# A Minibinder for a TetR-Type Domain

The target is the HTH tetR-type domain-containing protein from Flammeovirga.

Target sequence: MRPQKINDEELIKSIFQSIRSKGFDGVSIRDLEKCSGLKKASLYHRFPNGKIEMTQKVMAFVADWVSQNILSFLKDQNLDIETRLDKALENISLFYNNGEYTCLFKALSLENSYSIFDKELEKGMTNWIGAWEQFGIDKGLDPILAKENAVKVMIQIQGALTVSKVMKKNEVFTQTLKNIAQLYQL

Starting binder sequence: MTKEEKKQAVIDEKLEDMRVVGFSIQGRAKKAAAGEGDPIQSKEMLRQAISDYGDSYRELIAALNS

Predicted starting complex, target first:
């Protein structure tokens, strides 16, 4: 007979939603009690380093999912270039719920949370840009252009999430994903 | 549960919260004083535990006055 506890993945996902919605500073212990079903004392026992530890575990979970489900396709030597891009863009759309979700880079880039998580944020962005850069090189772009396009992709995705949210028009995000293919002449 | 039993359950919960969070405050303060870990993270960890303790204290007082 197993205890009725929220499993670790389900718990991390619920904490992720709270942080993504309210940011690091905006999420309270009461919010975490509500989303987890755990009492304050239980949260302290489970996460001895508190909200910082919870946020770091969320970032690690998200980074792993992104690596396995987005970045790996961009770099997959067993797939042709068009298939790599199609799978990566499909999973980017899934990850952001067709443009409806706030990105962790945005949610954690506020002044206080940035100074706490700057190394994790930098590593995450470096991994994204690195995968797009490698994709461009594999497509045949010269290395300078491959890097420039990789940065442009991340700028376009981040900008599209903000514009789509403010305008309440998901098509801004979906059109942006189509525009990304044009950077690579696809 | 009766009203009195619900009130006592809240009191007991907030006392337990304060015990656990209070112990964490001590541990986090000792680590900060020893220079363990990242200073920015250590300061935020301590600040948050103190804030959580204060919330539990206020909720305890509200329960006692209900």
């Amino acid at each position: 007979m197993r205890p009725q506890k929220i499993n670790d993945e389900e718990l991390i996902k619920s904490i992720f939603q709270s942080i993504r919605s309210k940011g690091f500073d905006g999420v309270s212990i009461r919010d975490l009690e509500k989303c987890s079903g755990l009492k304050k004392a239980s949260l302290y026992h489970r996460f001895p380093n508190g909200k910082i530890e919870m946020t770091q575990k969320v970032m690690a979970f998200v980074a792993d999912w992104v690596s396995q489900n987005i970045l790996s396709f961009l770099k997959d030597q067993n797939l042709d270039i068009e298939t790599r891009l199609d799978k990566a863009l499909e999973n980017i759309s899934l990850f952001y719920n067709n443009g409806e979700y706030t990105c962790l880079f945005k949610a954690l880039s506020l002044e206080n949370s940035y100074s706490i998580f700057d190394k994790e944020l930098e590593k995450g962005m470096t991994n994204w840009i690195g995968a797009w850069e490698q994709f461009g090189i594999d497509k045949g772009l010269d290395p300078i252009l491959a890097k420039e396009n990789a940065v442009k992709v991340m700028i376009q995705i981040q900008g599209a999430l903000t514009v789509s949210k403010v305008m309440k028009k998901n098509e801004v995000f979906t059109q942006t994903l189509k525009n990304i293919a044009q950077l690579y002449q696809l | 549960m009766t009203k009195e039993e619900k009130k006592q359950a809240v009191i007991d919960e907030k006392l337990e919260d304060m015990r656990v969070v209070g112990f964490s405050i001590q541990g986090r303060a000792k680590k900060a004083a020893a220079g363990e870990g990242d200073p920015i993270q250590s300061k935020e960890m301590l600040r948050q535990a103190i804030s959580d303790y204060g919330d539990s204290y206020r909720e305890l007082i509200a329960a006692l006055n209900s």

Everything reported here is computed: the structures are models, and each change in binding is a prediction, not a measurement.

1. The first design places glutamate in place of Asp17, on the binder's first helix. In the template, which is always the best design so far and here is the starting design, Asp17 packs against target Lys40 and hydrogen-bonds to the backbone of target Ala41. As a result of the substitution, predicted affinity holds, and the template stays. Glu17 forms a salt bridge with Lys40 but gives up the Ala41 hydrogen bond, and the binder's Glu13 loses its salt bridge with target Lys39. The gain and the losses plausibly offset each other.

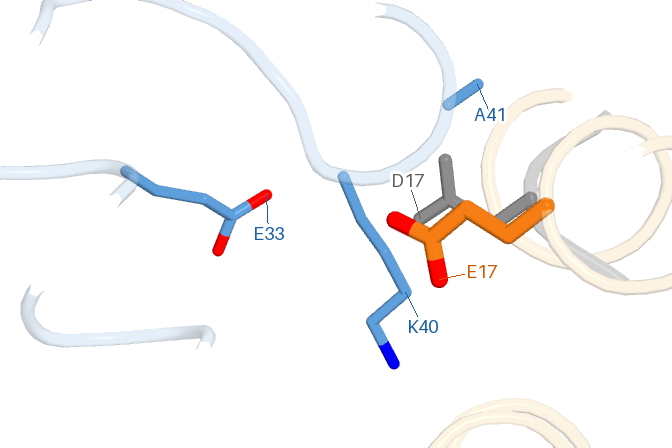
Glutamate in place of Asp17, with the old side chain in gray, the new one in orange and target residues Glu33, Lys40 and Ala41 in blue. Here and below, any dashes link polar atoms that lie close in one sampled model; the description keeps to bonds found in a majority of the models.

2. Next comes isoleucine in place of Val20, also on the first helix. Val20 packs against target Ala41 and His45. Binding strength for the Ile20 variant seems lower than for the template, by prediction, and the substitution is dropped. Ile20 touches the same two target residues, so the contacts alone do not explain the loss. The likely reason is size: the extra carbon may be hard to accommodate here.

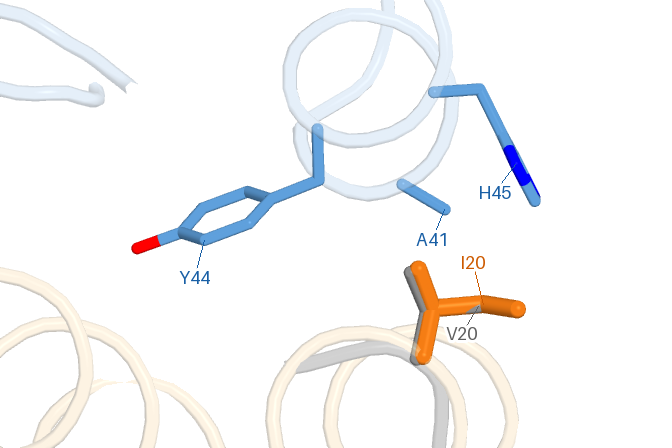
Isoleucine in place of Val20, near target residues Ala41, Tyr44 and His45.

3. Three substitutions on the first helix are made together: valine in place of Glu13, histidine in place of Val20 and isoleucine in place of Val21. Glu13 makes a salt bridge with target Lys39, though it also sits near the like charge of target Glu33. Val20 packs on Ala41 and His45, and Val21 on Lys40 and Tyr44. The triple variant's predicted binding to the target underperforms the template by a wide margin, and the template is kept. The model gives no dependable placement, so there are no new contacts to read. Losing the charge at position 13 and adding a polar ring at position 20 may both hurt, but the shares cannot be separated.

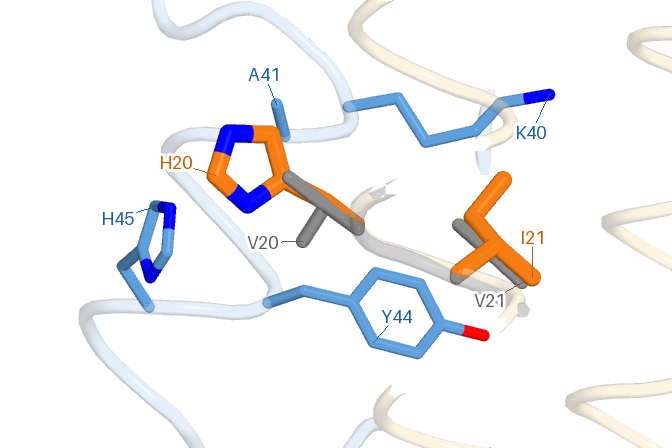
Histidine in place of Val20 and isoleucine in place of Val21, laid onto the earlier design's pose, with target residues Lys40, Ala41, Tyr44 and His45.

4. This design has methionine in place of Glu44, on the second helix. Glu44 packs against target Phe24, Ile52 and Ile116, with the like charge of target Asp25 close by. Once the Met44 variant is adopted, the binder is predicted to bind the target as before, and the template does not change. Met44 still reaches Phe24 and Ile116 but not Ile52, and the neighboring binder residues Ile40 and Gln41 lose contacts with Ile116. Relief from the repulsion near Asp25 may make up for this.

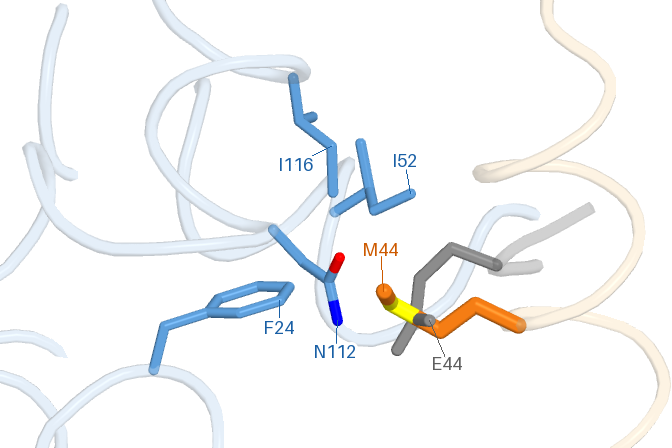
Methionine in place of Glu44, among target residues Phe24, Ile52, Asn112 and Ile116.

5. Methionine now stands in place of Glu13, the residue that packs on target Lys39 and forms a salt bridge with it. As a result of the substitution, affinity is expected to hold, and the template stays. Met13 still packs on Lys39, without the salt bridge. Elsewhere the binder loses some contacts with target Lys40, while its Asp55 gains packing on target Ile29 and Arg30. A long, flexible side chain can lie along the carbon chain of a lysine, which may be why the lost charge is tolerated.

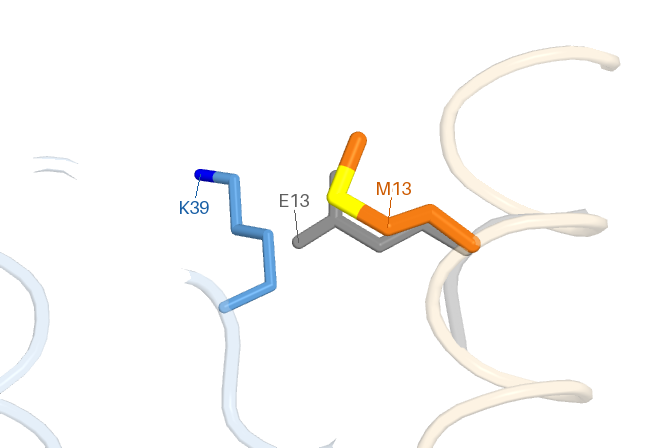
Methionine in place of Glu13, beside target residue Lys39.

6. Aspartate takes the place of Gln48, on the second helix. Gln48 makes only marginal contact with target Tyr44 and Lys51. Binding strength for the Asp48 variant seems level with the template in the prediction, and the substitution is not carried forward. Asp48 is just as peripheral, and no salt bridge with Lys51 appears. Some contacts made by the binder's Ile40, Gln41 and Glu44 disappear, without a visible effect on the ranking that the contacts would explain.

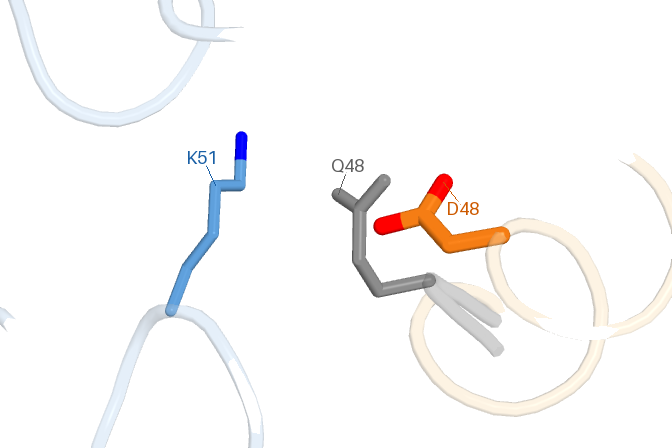
Aspartate in place of Gln48, near target residue Lys51.

7. The next substitution is tyrosine in place of Asp52, on the second helix. Asp52 packs on target Ile29 and Tyr44, hydrogen-bonds to Tyr44 through its side chain, and hydrogen-bonds to Lys40 through its backbone. The Tyr52 variant's binding to the target is predicted to underperform the template, which therefore remains. Tyr52 packs on Lys40 and Tyr44, but both hydrogen bonds and the Ile29 contact are gone. The likely reason is that a bulky aromatic ring does not replace a small, charged side chain beside a lysine and a tyrosine.

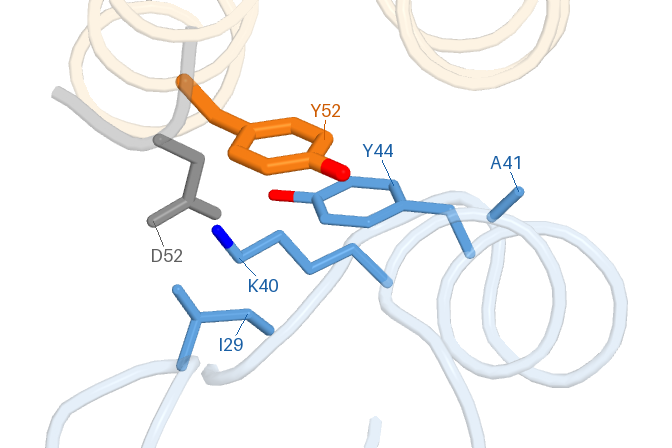
Tyrosine in place of Asp52, with target residues Ile29, Lys40, Ala41 and Tyr44.

8. Position 20 is varied again, with leucine in place of Val20, which packs on target Ala41 and His45. Once the Leu20 variant is adopted, the binder is predicted to bind the target far more loosely, and the template is retained. No reliable placement emerges, so the new contacts are unknown. Leucine is as greasy as valine but larger, so size is again the likely difficulty.

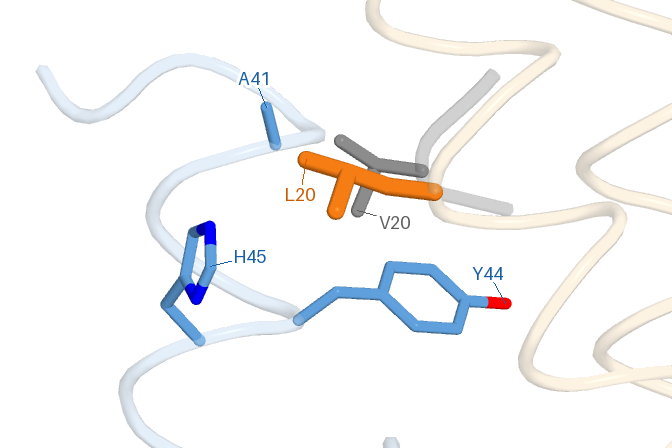
Leucine in place of Val20, near target residues Ala41, Tyr44 and His45.

9. Valine is placed in place of Ile40, on the second helix, where the isoleucine packs on target Ile116. As a result of the substitution, modelled affinity holds, and the template is unchanged. Val40 still packs on Ile116. The two side chains are both nonpolar and differ by one carbon, which probably explains why little changes.

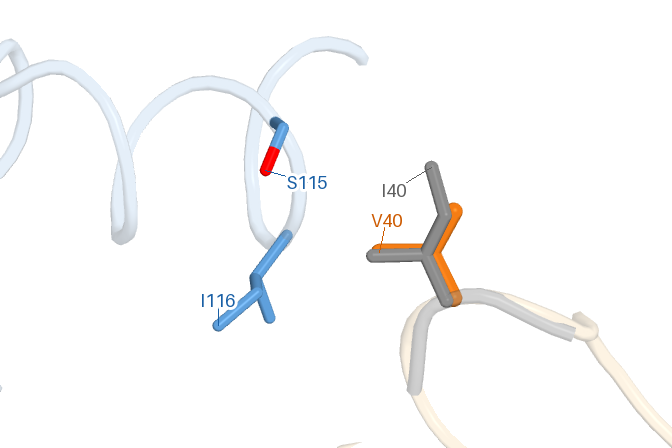
Valine in place of Ile40, facing target residues Ser115 and Ile116.

10. Here tyrosine stands in place of Met45, on the second helix. Met45 packs on target Asn49 and Ile52. Binding strength for the Tyr45 variant seems level with the template, as computed, and the substitution is left out. Tyr45 hydrogen-bonds to the backbone of target Pro48 and packs on Asn49 and Gly50, but no longer on Ile52. The binder's Ile40 and Gln41 also lose contacts with Ile116. A new polar contact probably balances the lost nonpolar ones.

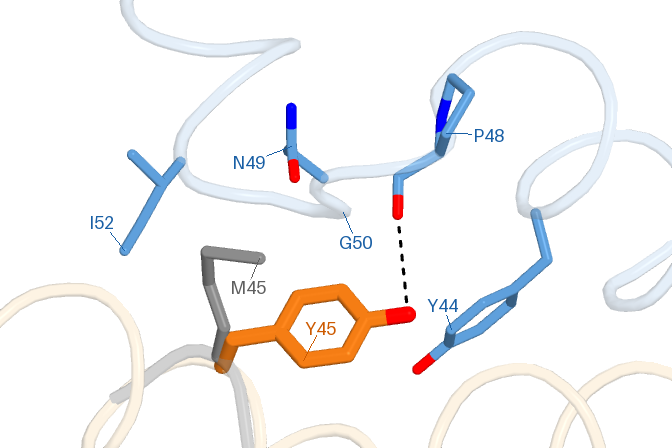
Tyrosine in place of Met45, with target residues Tyr44, Pro48, Asn49, Gly50 and Ile52.

11. The same methionine, packed on target Asn49 and Ile52, now gives way to glutamine in place of Met45. The Gln45 variant's binding to the target is predicted to outperform the template, and Gln45 is carried forward. Gln45 packs on Asn49, while elsewhere the binder's Val20 and Ala49 gain packing on target Tyr44 and its Ser24 hydrogen-bonds to the backbone of Pro48. A polar side chain suits a neighbor like Asn49, though the benefit may come as much from these surrounding shifts.

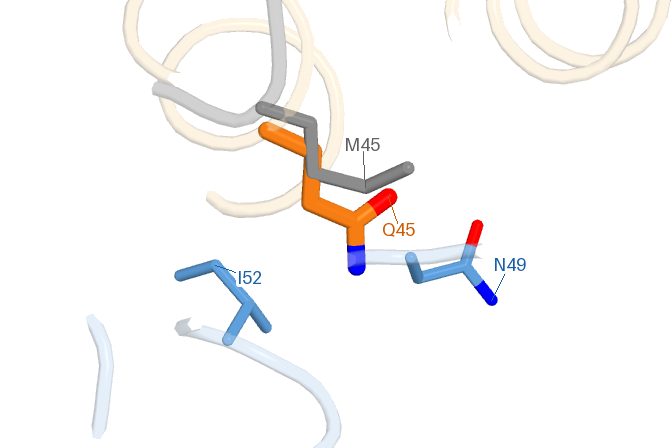
Glutamine in place of Met45, beside target residues Asn49 and Ile52.

12. With Gln45 in the template, leucine is placed in place of Gln48, which has only marginal contact with target Tyr44 and Lys51. Once the Leu48 variant is adopted, the binder is predicted to bind the target more tightly, and Leu48 joins the template. Leu48 packs on target Phe24 and Lys51, while the binder's Ala49 loses its contact with Tyr44. A nonpolar side chain is a natural partner for the aromatic Phe24, and this probably helps.

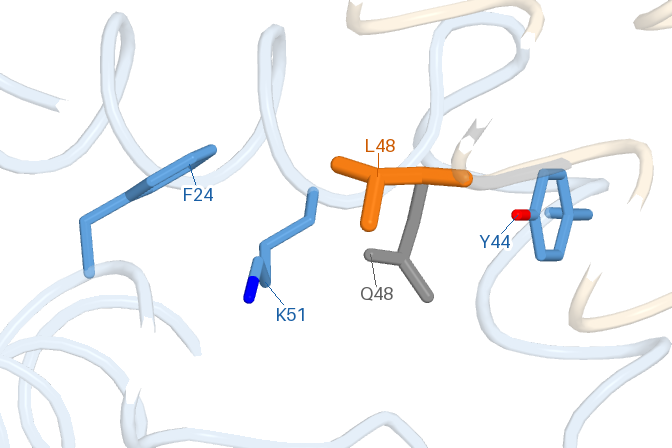
Leucine in place of Gln48, among target residues Phe24, Tyr44 and Lys51.

13. Asparagine is now placed in place of Ser56, on the second helix. Ser56 hydrogen-bonds to target Lys40. As a result of the substitution, predicted affinity decreases sharply, and Ser56 is kept. The variant has no trustworthy pose. Asparagine can also form hydrogen bonds, so lost polarity is an unlikely cause, and its larger size is a better guess.

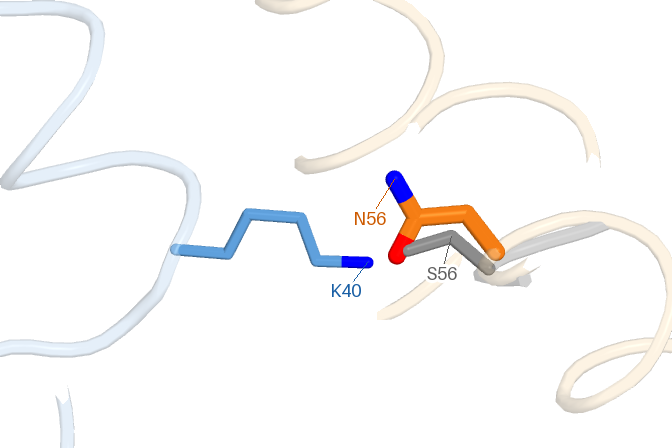
Asparagine in place of Ser56, laid onto the earlier design's pose, near target residue Lys40.

14. Three substitutions are combined: tyrosine in place of Glu13, asparagine in place of Ala49 and tryptophan in place of Glu59. Glu13 forms a salt bridge with target Lys39, Ala49 lies at the edge of target Tyr44, and Glu59 forms a salt bridge with target Arg30. Binding strength for the triple variant seems far lower than for the template, by prediction, and none of the three is kept. The pose is too uncertain to show what replaces the old contacts. Removing two acidic partners of basic target residues is a plausible cause, but no single substitution can be blamed.

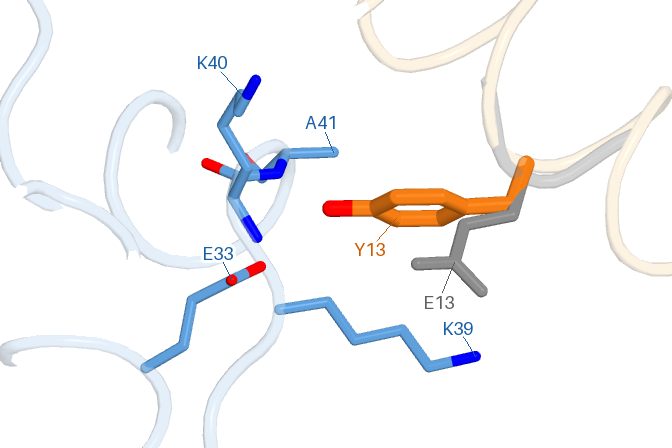
Tyrosine in place of Glu13, laid onto the earlier design's pose, with target residues Glu33, Lys39, Lys40 and Ala41.

15. Valine is tried in place of Leu48, which packs on target Phe24 and Lys51. The Val48 variant's binding to the target is predicted to underperform the template, so Leu48 remains. Val48 keeps Lys51 but loses Phe24. The shorter side chain probably does not extend far enough to cover as much nonpolar surface.

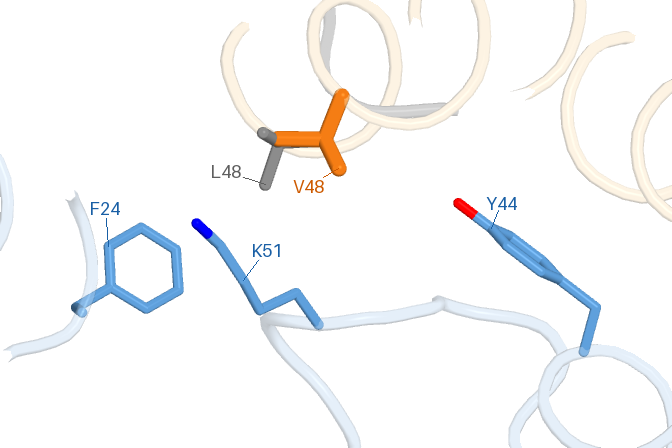
Valine in place of Leu48, near target residues Phe24, Tyr44 and Lys51.

16. Position 13 is varied alone, with leucine in place of Glu13, the salt-bridge partner of target Lys39. Once the Leu13 variant is adopted, the binder is predicted to bind the target much more loosely, and Glu13 stays. No clear placement is found. Lost charge cannot be the whole story, because Met13 held level in the original template. Leucine is shorter and branched, which may suit Lys39 less well.

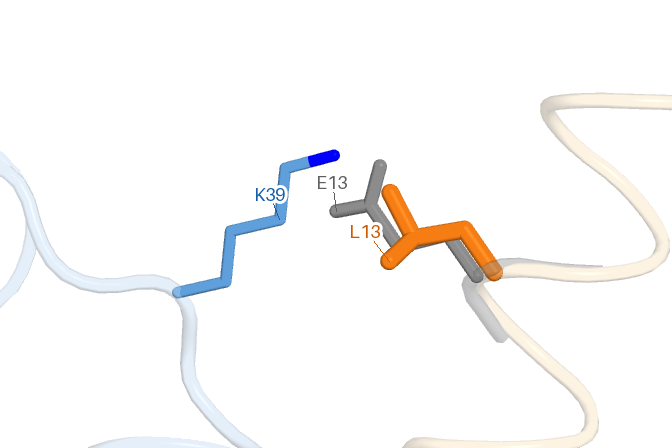
Leucine in place of Glu13, laid onto the earlier design's pose, beside target residue Lys39.

17. Tryptophan follows in place of Glu13, with the same Lys39 salt bridge at stake. As a result of the substitution, computed affinity decreases by a large margin, and Glu13 again stays. The model offers no firm pose to interpret. Tryptophan is uncharged, rigid and bulky, so it probably replaces neither the salt bridge nor the slim fit of a flexible chain.

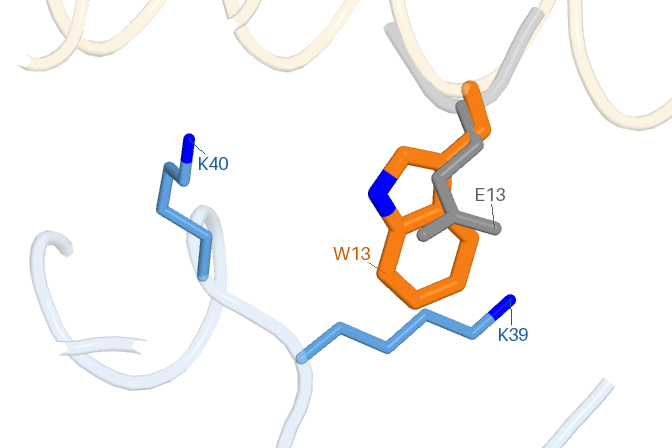
Tryptophan in place of Glu13, laid onto the earlier design's pose, with target residues Lys39 and Lys40.

18. Three substitutions come together: alanine in place of Gly27, isoleucine in place of Arg28 and methionine in place of Gln45. Gly27 has no steady contact with the target. Arg28 hydrogen-bonds to target Asn49, and Gln45 hydrogen-bonds to Asn49 while packing on it and on Ile52. Binding strength for the triple variant seems higher than for the template, by prediction, and all three are carried forward. Ile28 packs on Asn49, Met45 packs on Asn49 and Ile52, and the binder's Leu48 turns from Phe24 to Ile52. More nonpolar contact around Ile52 may help, but the credit cannot be divided among the three.

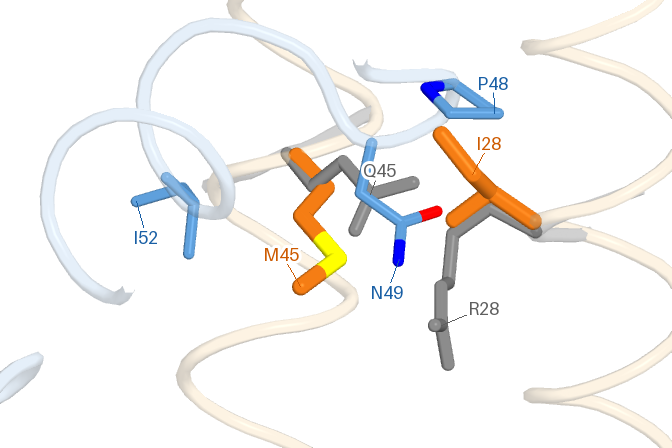
Methionine in place of Gln45 and isoleucine in place of Arg28, near target residues Pro48, Asn49 and Ile52.

This last design is the best overall, and it is predicted to bind far better than the starting design. It differs from the start by Ala27, Ile28 and Leu48, since position 45 has returned to methionine.

Final binder sequence: MTKEEKKQAVIDEKLEDMRVVGFSIQAIAKKAAAGEGDPIQSKEMLRLAISDYGDSYRELIAALNS

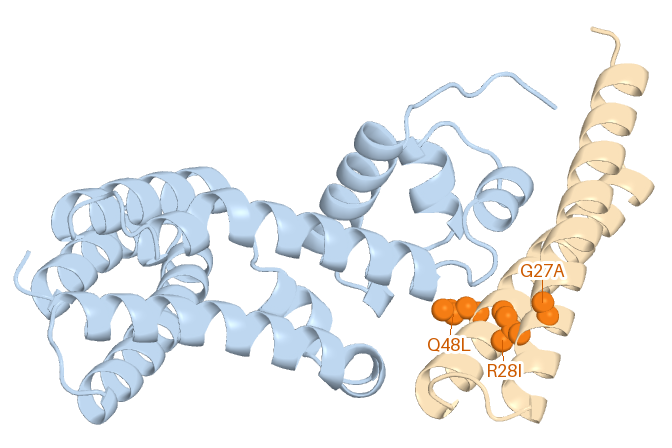
The whole final complex, with the target in pale blue, the binder in pale orange and the side chains that differ from the start as orange spheres.

What this target wants from a binder, as far as the predictions show, is acidic groups for its basic patch and well-sized nonpolar groups for the surface beside it. On the first helix, the predictions favor glutamate at position 13, facing target Lys39. Methionine is tolerated there in the original template, but leucine and tryptophan are strongly disfavored. An acidic residue suits position 17, near Lys40, where aspartate and glutamate rank alike. Position 20 calls for a small nonpolar side chain against Ala41 and Tyr44: valine is preferred, and both isoleucine and leucine cost binding.

On the second helix, aspartate at position 52 serves Lys40 and Tyr44 better than tyrosine does, and serine at position 56 is much preferred to the larger asparagine. Glu59 pairs with Arg30, but it is replaced only alongside other substitutions, so its own weight is unknown. Position 48 rewards leucine over glutamine and valine. It need not touch Phe24, because in the final design it packs on Lys51 and Ile52 instead. Isoleucine or valine serves at position 40, against Ile116, and position 44 accepts glutamate or methionine.

Position 45, beside Asn49 and Ile52, depends on its surroundings: glutamine improves on methionine in the original template, yet methionine returns in the best design together with Ala27 and Ile28. Those three are best treated as a set until each is tested alone. Above all, the predictions advise against enlarging the side chains at positions 20 and 56, and against placing a bulky aromatic at position 13 or 52.